# Side-chain changes in a nanobody against a bacterial PIN domain protein

The target is a bacterial PIN domain-containing protein.

Target sequence: MTDFKRVFVDTSPIIYYLENSALYRDKIKHFFEMCLDNNIEIVTSTITVEEYLVFPYASGRMEFADNFKRFIAYMNIQVIEIDCEIAEQAAKIRGKFKHFKAMDSLQIAAAKVSKCDMFFTNDKQLKQEKELPCMTMDDL

Starting nanobody, numbered sequentially rather than by an antibody scheme: EVQLVESGGGQVETGGSLRLSCQASGSIFDIYAMAWFRQRPGKEREFVATIFSYSDDTTYGSSVKGRFTISRDNAKSTVYLQMNSLKPEDTAVYYCYAYEIGDQSWGQGTQVTVSS

All structures and outcomes here are computed predictions, and none has been tested in the laboratory.

## 1. What does S53T/E100K do to the starting design?

It is predicted to bind better and becomes the incumbent, the best design so far, on which further changes are made. The starting nanobody has no reliable placement on the target, whereas this variant settles into one. In the binder's CDR2 loop, T53 only grazes target E19, and in CDR3, K100 makes no lasting contact. These contacts do not explain the gain, and neither change can be credited alone.

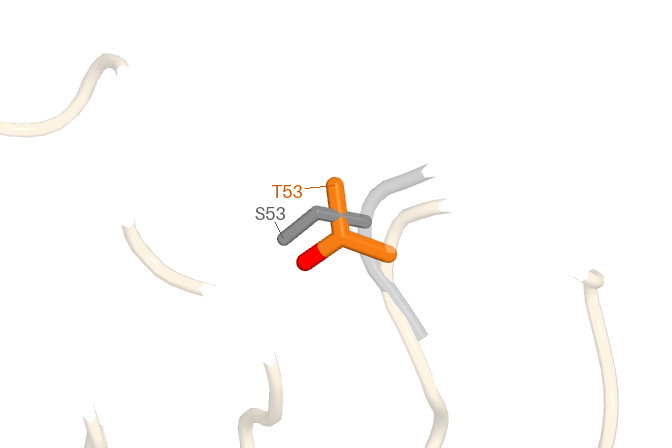
S53T, with the old side chain gray and the new one orange; target residues, blue in other close-ups, are too distant to appear. Dashes in these pictures mark polar contacts in a single prediction; the text counts only contacts that most of the models share.

## 2. How does Y32D/S55W fare?

This pair is predicted to bind far worse, so the incumbent stays. Binder Y32, in CDR1, rests against target I15, while binder S55, in CDR2, touches target E19 and hydrogen-bonds to its backbone. The variant cannot be placed with confidence. Aspartate may be a poor partner for nonpolar isoleucine, and tryptophan may crowd the serine's space, but their effects cannot be separated.

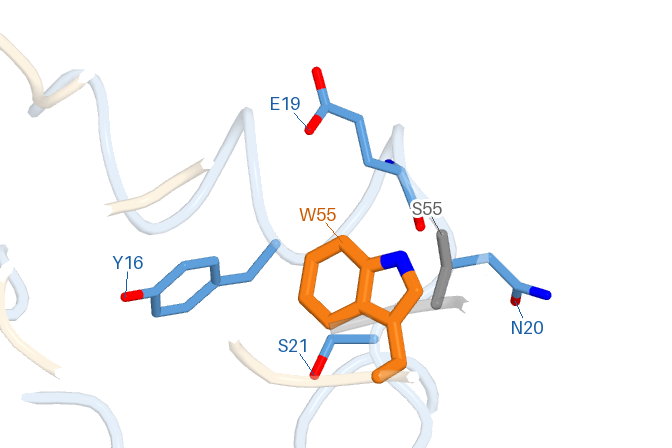
S55W with target Y16, E19, N20 and S21.

## 3. What happens with Q104M?

The nanobody is predicted to bind worse, and the change is dropped. Binder Q104, in CDR3, lies against target V54; with methionine, no dependable complex forms. A nonpolar side chain might seem a natural neighbour for valine, so the old contact does not explain this result.

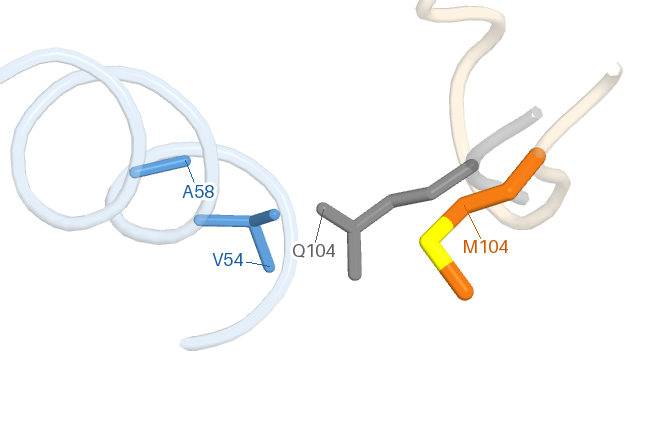
Q104M beside target V54 and A58.

## 4. What is the effect of F52W/Y99F?

The variant is predicted to bind about as well as the incumbent, which is retained. In CDR2, binder W52 meets target E19, F55 and F64, just as phenylalanine does. In CDR3, binder Y99 touches target V54 and F55 and hydrogen-bonds to the backbone of target E51. Its replacement loses that bond and contacts target I15 and F55. Both positions remain aromatic, suggesting that the rings matter more than the hydroxyl, although opposing effects could be cancelling.

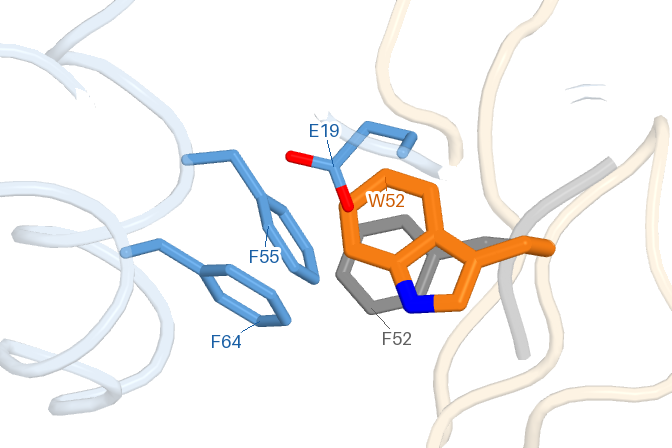
F52W with target E19, F55 and F64.

## 5. How does Y54R/T59I compare with the incumbent?

It is predicted to bind worse and is set aside. Both changes are in CDR2. Binder Y54 lies against target Y16, E19 and S21, hydrogen-bonding to Y16 and, through its own backbone, to E19. Binder T59 touches and hydrogen-bonds to target R61. The variant has no convincing placement. Either losing the ring at 54 or losing the hydroxyl at 59 could be responsible.

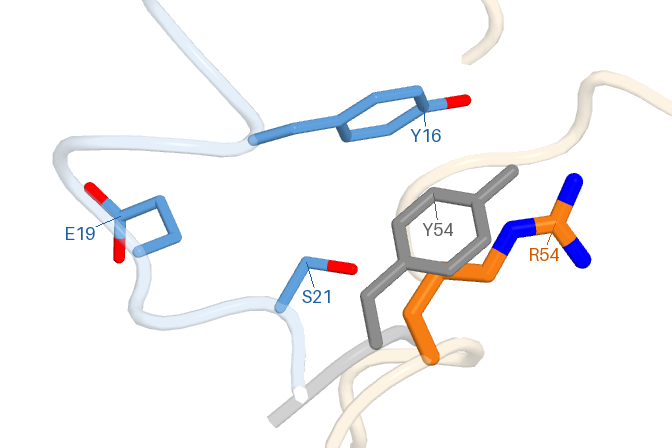
Y54R near target Y16, E19 and S21.

## 6. What follows from S55E/Y99G?

With these changes the nanobody is predicted to bind far worse, and neither is kept. In the incumbent, binder S55 bonds to the backbone of target E19, and binder Y99 reaches target E51, V54 and F55. Afterwards the binding arrangement is uncertain. The new glutamate may be repelled by target E19, while glycine removes an entire ring and may loosen CDR3.

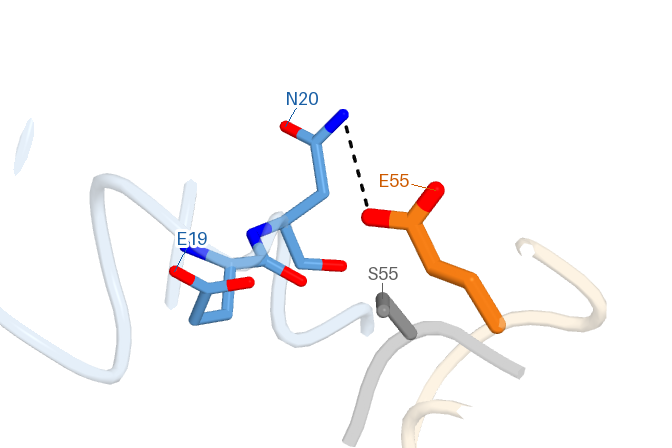
S55E beside target E19 and N20.

## 7. What does Y54N/Y97F do?

The result is predicted to bind far worse, leaving the incumbent in place. Binder Y54 covers target Y16, E19 and S21, and binder Y97, in CDR3, leans on target F55. No trustworthy complex emerges for the variant. Asparagine offers much less surface than tyrosine, making it a plausible cause, but the missing hydroxyl at 97 may also count.

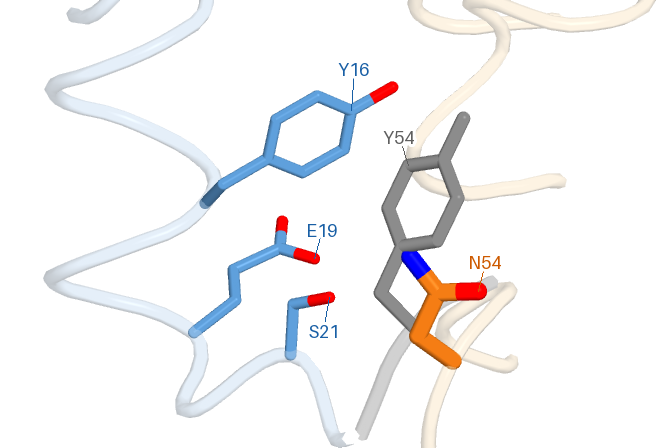
Y54N with target Y16, E19 and S21.

## 8. How does Y99S fare on its own?

This single change is predicted to bind far worse and is discarded. Serine keeps a hydroxyl but is probably too short to reach the backbone of target E51 or cover target V54 and F55, and the nanobody loses its defined position. Since phenylalanine is tolerated in trial 4, the ring appears to be the valuable part of binder Y99.

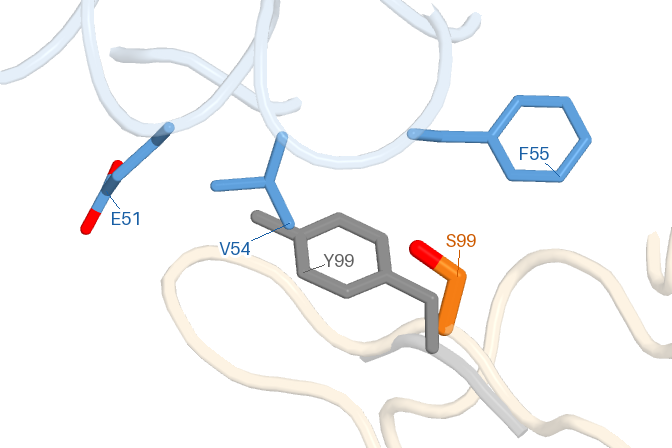
Y99S near target E51, V54 and F55.

## 9. What happens with Y32R?

With arginine here, the design is predicted to bind worse, so tyrosine stays. Binder Y32 sits against target I15, whereas the variant finds no reliable fit. Acidic target residues E19 and E51 are nearby, yet a positive charge brings no benefit. A flat ring probably suits the isoleucine surface better than a flexible, charged chain.

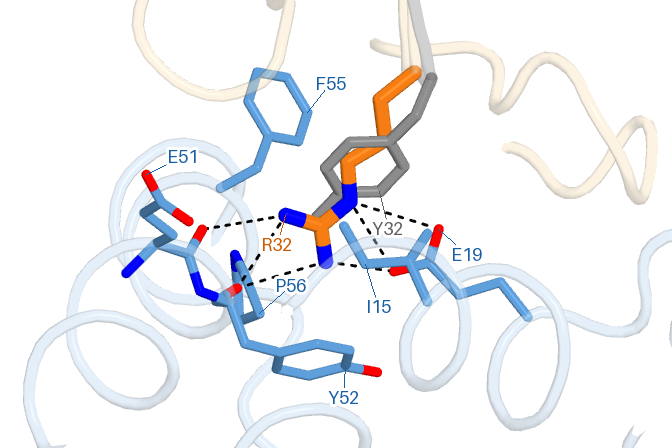
Y32R among target I15, E19, E51, Y52 and F55.

## 10. What is the effect of Y54W/I101V?

The pair is predicted to bind worse and is not carried forward. Binder Y54 contacts target Y16, E19 and S21, while binder I101, in CDR3, nestles against target T11, S12, I15 and E51. The variant's placement is unresolved. Tryptophan may be too bulky for the first site, or valine too short to fill the second.

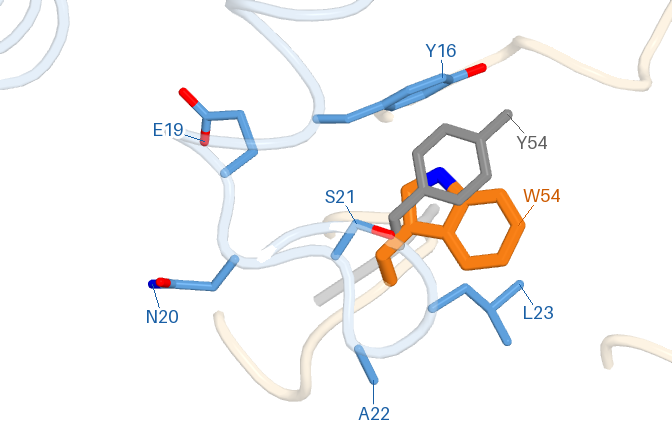
Y54W with target Y16, E19, N20, S21, A22 and L23.

## 11. How does A33V compare with the incumbent?

It is predicted to bind far better and becomes the new incumbent. Binder position 33, in CDR1, touches target F55 both before and after. Valine's two extra methyl groups probably fill the space beside that ring more snugly, burying more nonpolar surface. Binder Y54 loses its hydrogen bond to target Y16, so that bond appears dispensable.

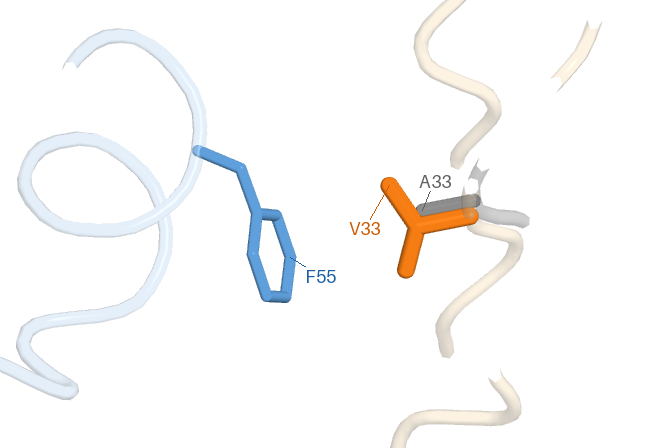
A33V beside target F55.

## 12. What follows from V33T/T59R?

This variant is predicted to bind far worse, and the incumbent holds. Binder V33 presses against target F55, and binder T59 hydrogen-bonds to target R61; after the changes, no clear arrangement remains. Threonine resembles valine in shape but would put a hydroxyl against a nonpolar ring. Arginine at 59 would bring two positive charges together. Either could account for the loss.

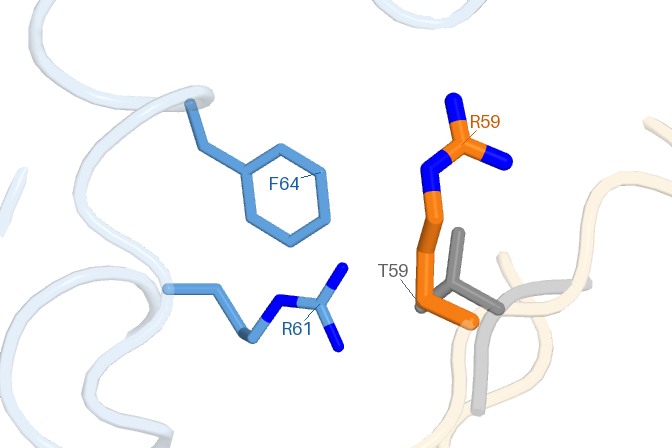
T59R near target R61 and F64.

## 13. What does Y32W do?

The tryptophan version is predicted to bind better and takes over as incumbent. Binder W32 keeps the contact with target I15 and adds one with target Y52, although binder Y54 no longer touches target S21. The larger ring system seems to span this patch more fully, consistent with the poor showing of variants carrying aspartate or arginine here.

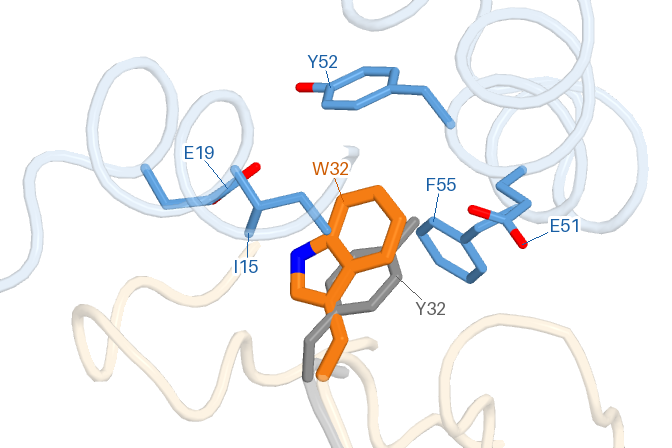
Y32W among target I15, E19, E51, Y52 and F55.

## 14. How does W32F/S55R fare?

It is predicted to bind far worse, so both changes are dropped. Binder W32 bridges target I15 and Y52, and binder S55 touches target E19, but the variant cannot be positioned reliably. Phenylalanine may lack tryptophan's reach, and arginine may be too large despite its attraction to glutamate. Tryptophan and glutamate at 55 also appear in losing pairs, so crowding is plausible but unproven.

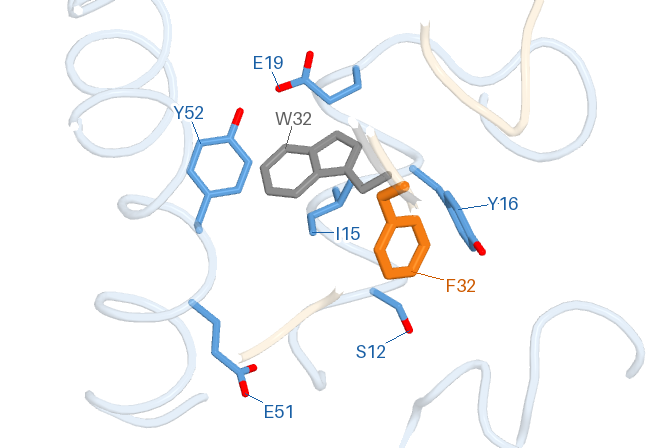
W32F with target S12, I15, Y16, E19, E51 and Y52.

## 15. What happens with D56G/D103E?

Together they give a design that is predicted to bind better, and it becomes the incumbent. Binder position 56, in CDR2, has no persistent target contact in either form, and position 103, in CDR3, only brushes target K101 in both. Elsewhere, binder A35 gains a contact with target F55. The loops may settle differently, but the changed residues' own contacts do not explain the improvement.

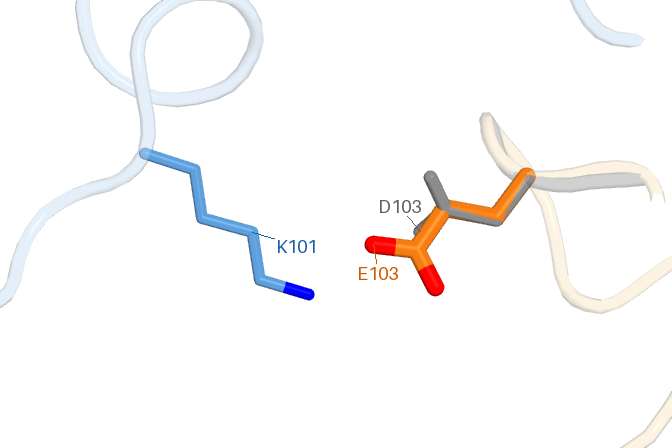
D103E beside target K101.

## 16. What is the effect of W32Y/Y54F?

The nanobody is predicted to bind far worse, and the incumbent remains. Binder W32 touches target I15, E19 and Y52 and hydrogen-bonds to E19; tyrosine loses that bond and the Y52 contact. Binder Y54 touches target I15, Y16, E19 and S21, with a backbone hydrogen bond to E19; phenylalanine keeps only Y16 and S21. Binder A35 also parts from target F55. Trial 13 suggests that giving up tryptophan explains some of the loss.

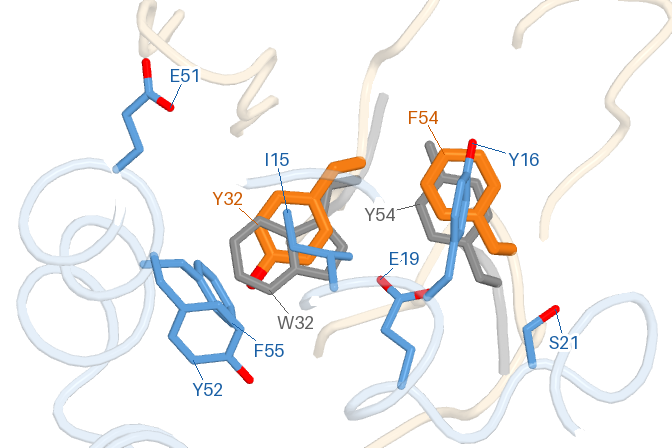
W32Y/Y54F among target I15, Y16, E19, S21, E51, Y52 and F55.

## 17. What follows from T53V/Y97K?

This combination is predicted to bind far worse and is rejected. Binder T53 makes only glancing contact with target E19, while binder Y97 rests on target F55. The variant has no well-defined placement. Putting a charged lysine beside that nonpolar ring seems the likelier problem, although valine could also affect the shape of CDR2.

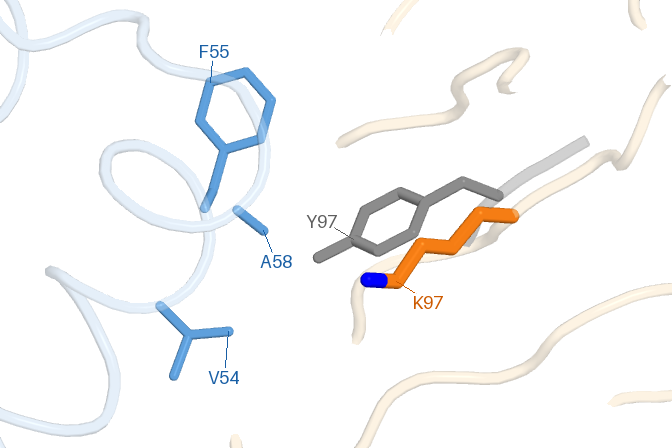
Y97K near target V54, F55 and A58.

## 18. How does Y54W/Y99M compare with the incumbent?

It is predicted to bind far worse, so the incumbent stands. Binder W54 retains target I15, Y16 and S21 but loses the contact and backbone hydrogen bond with target E19. Binder M99 still touches target V54 but no longer bonds to target E51. Binder W32 gains target F55 while losing target Y52 and its bond to E19, and binder A35 loses target F55. The disturbance thus seems to spread beyond the changed positions.

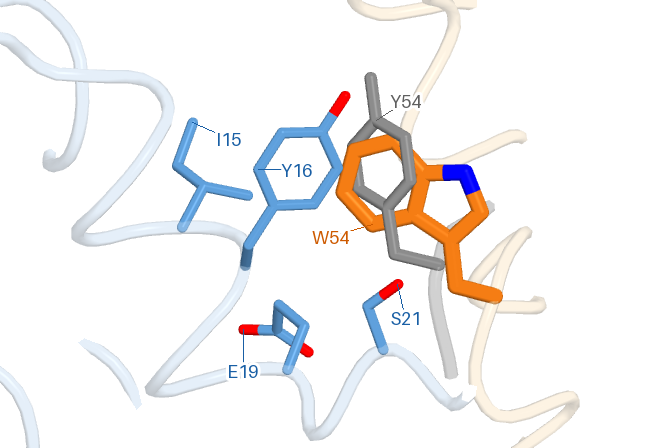
Y54W with target I15, Y16, E19 and S21.

## The resulting design

The best design overall comes from trial 15. It carries Y32W/A33V/S53T/D56G/E100K/D103E, has a confidently modelled interface, and is predicted to bind far better than the start.

Final sequence: EVQLVESGGGQVETGGSLRLSCQASGSIFDIWVMAWFRQRPGKEREFVATIFTYSGDTTYGSSVKGRFTISRDNAKSTVYLQMNSLKPEDTAVYYCYAYKIGEQSWGQGTQVTVSS

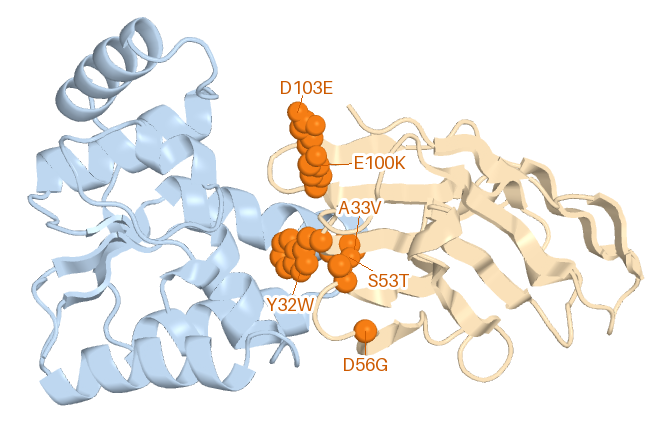
The whole final complex, with the target pale blue, the binder pale orange and side chains that differ from the start as orange spheres.

## What this target wants from a binder

The predictions favor close, largely nonpolar packing around target F55, supplied by binder V33, A35, T50, F52 and Y97. Valine at 33 gives the clearest single gain. At target I15 and Y52 they favor tryptophan at binder position 32, which also hydrogen-bonds to target E19, as do the backbones of binder Y54 and S55.

They also favor an aromatic ring at binder position 99 and glutamine over methionine at 104, both beside target V54. Keeping binder Y54, a small S55, T59, Y97 and I101 is favored too, though that evidence comes only from paired changes. Binder framework residues F37, F47 and Y60 extend the interface across target A58, S59 and R61, but are untested.

The predictions argue against charged side chains at binder position 32 and small ones at 99. More tentatively, they discourage polar or charged replacements beside target F55, bulk at binder position 55, and like charges facing target E19 or R61.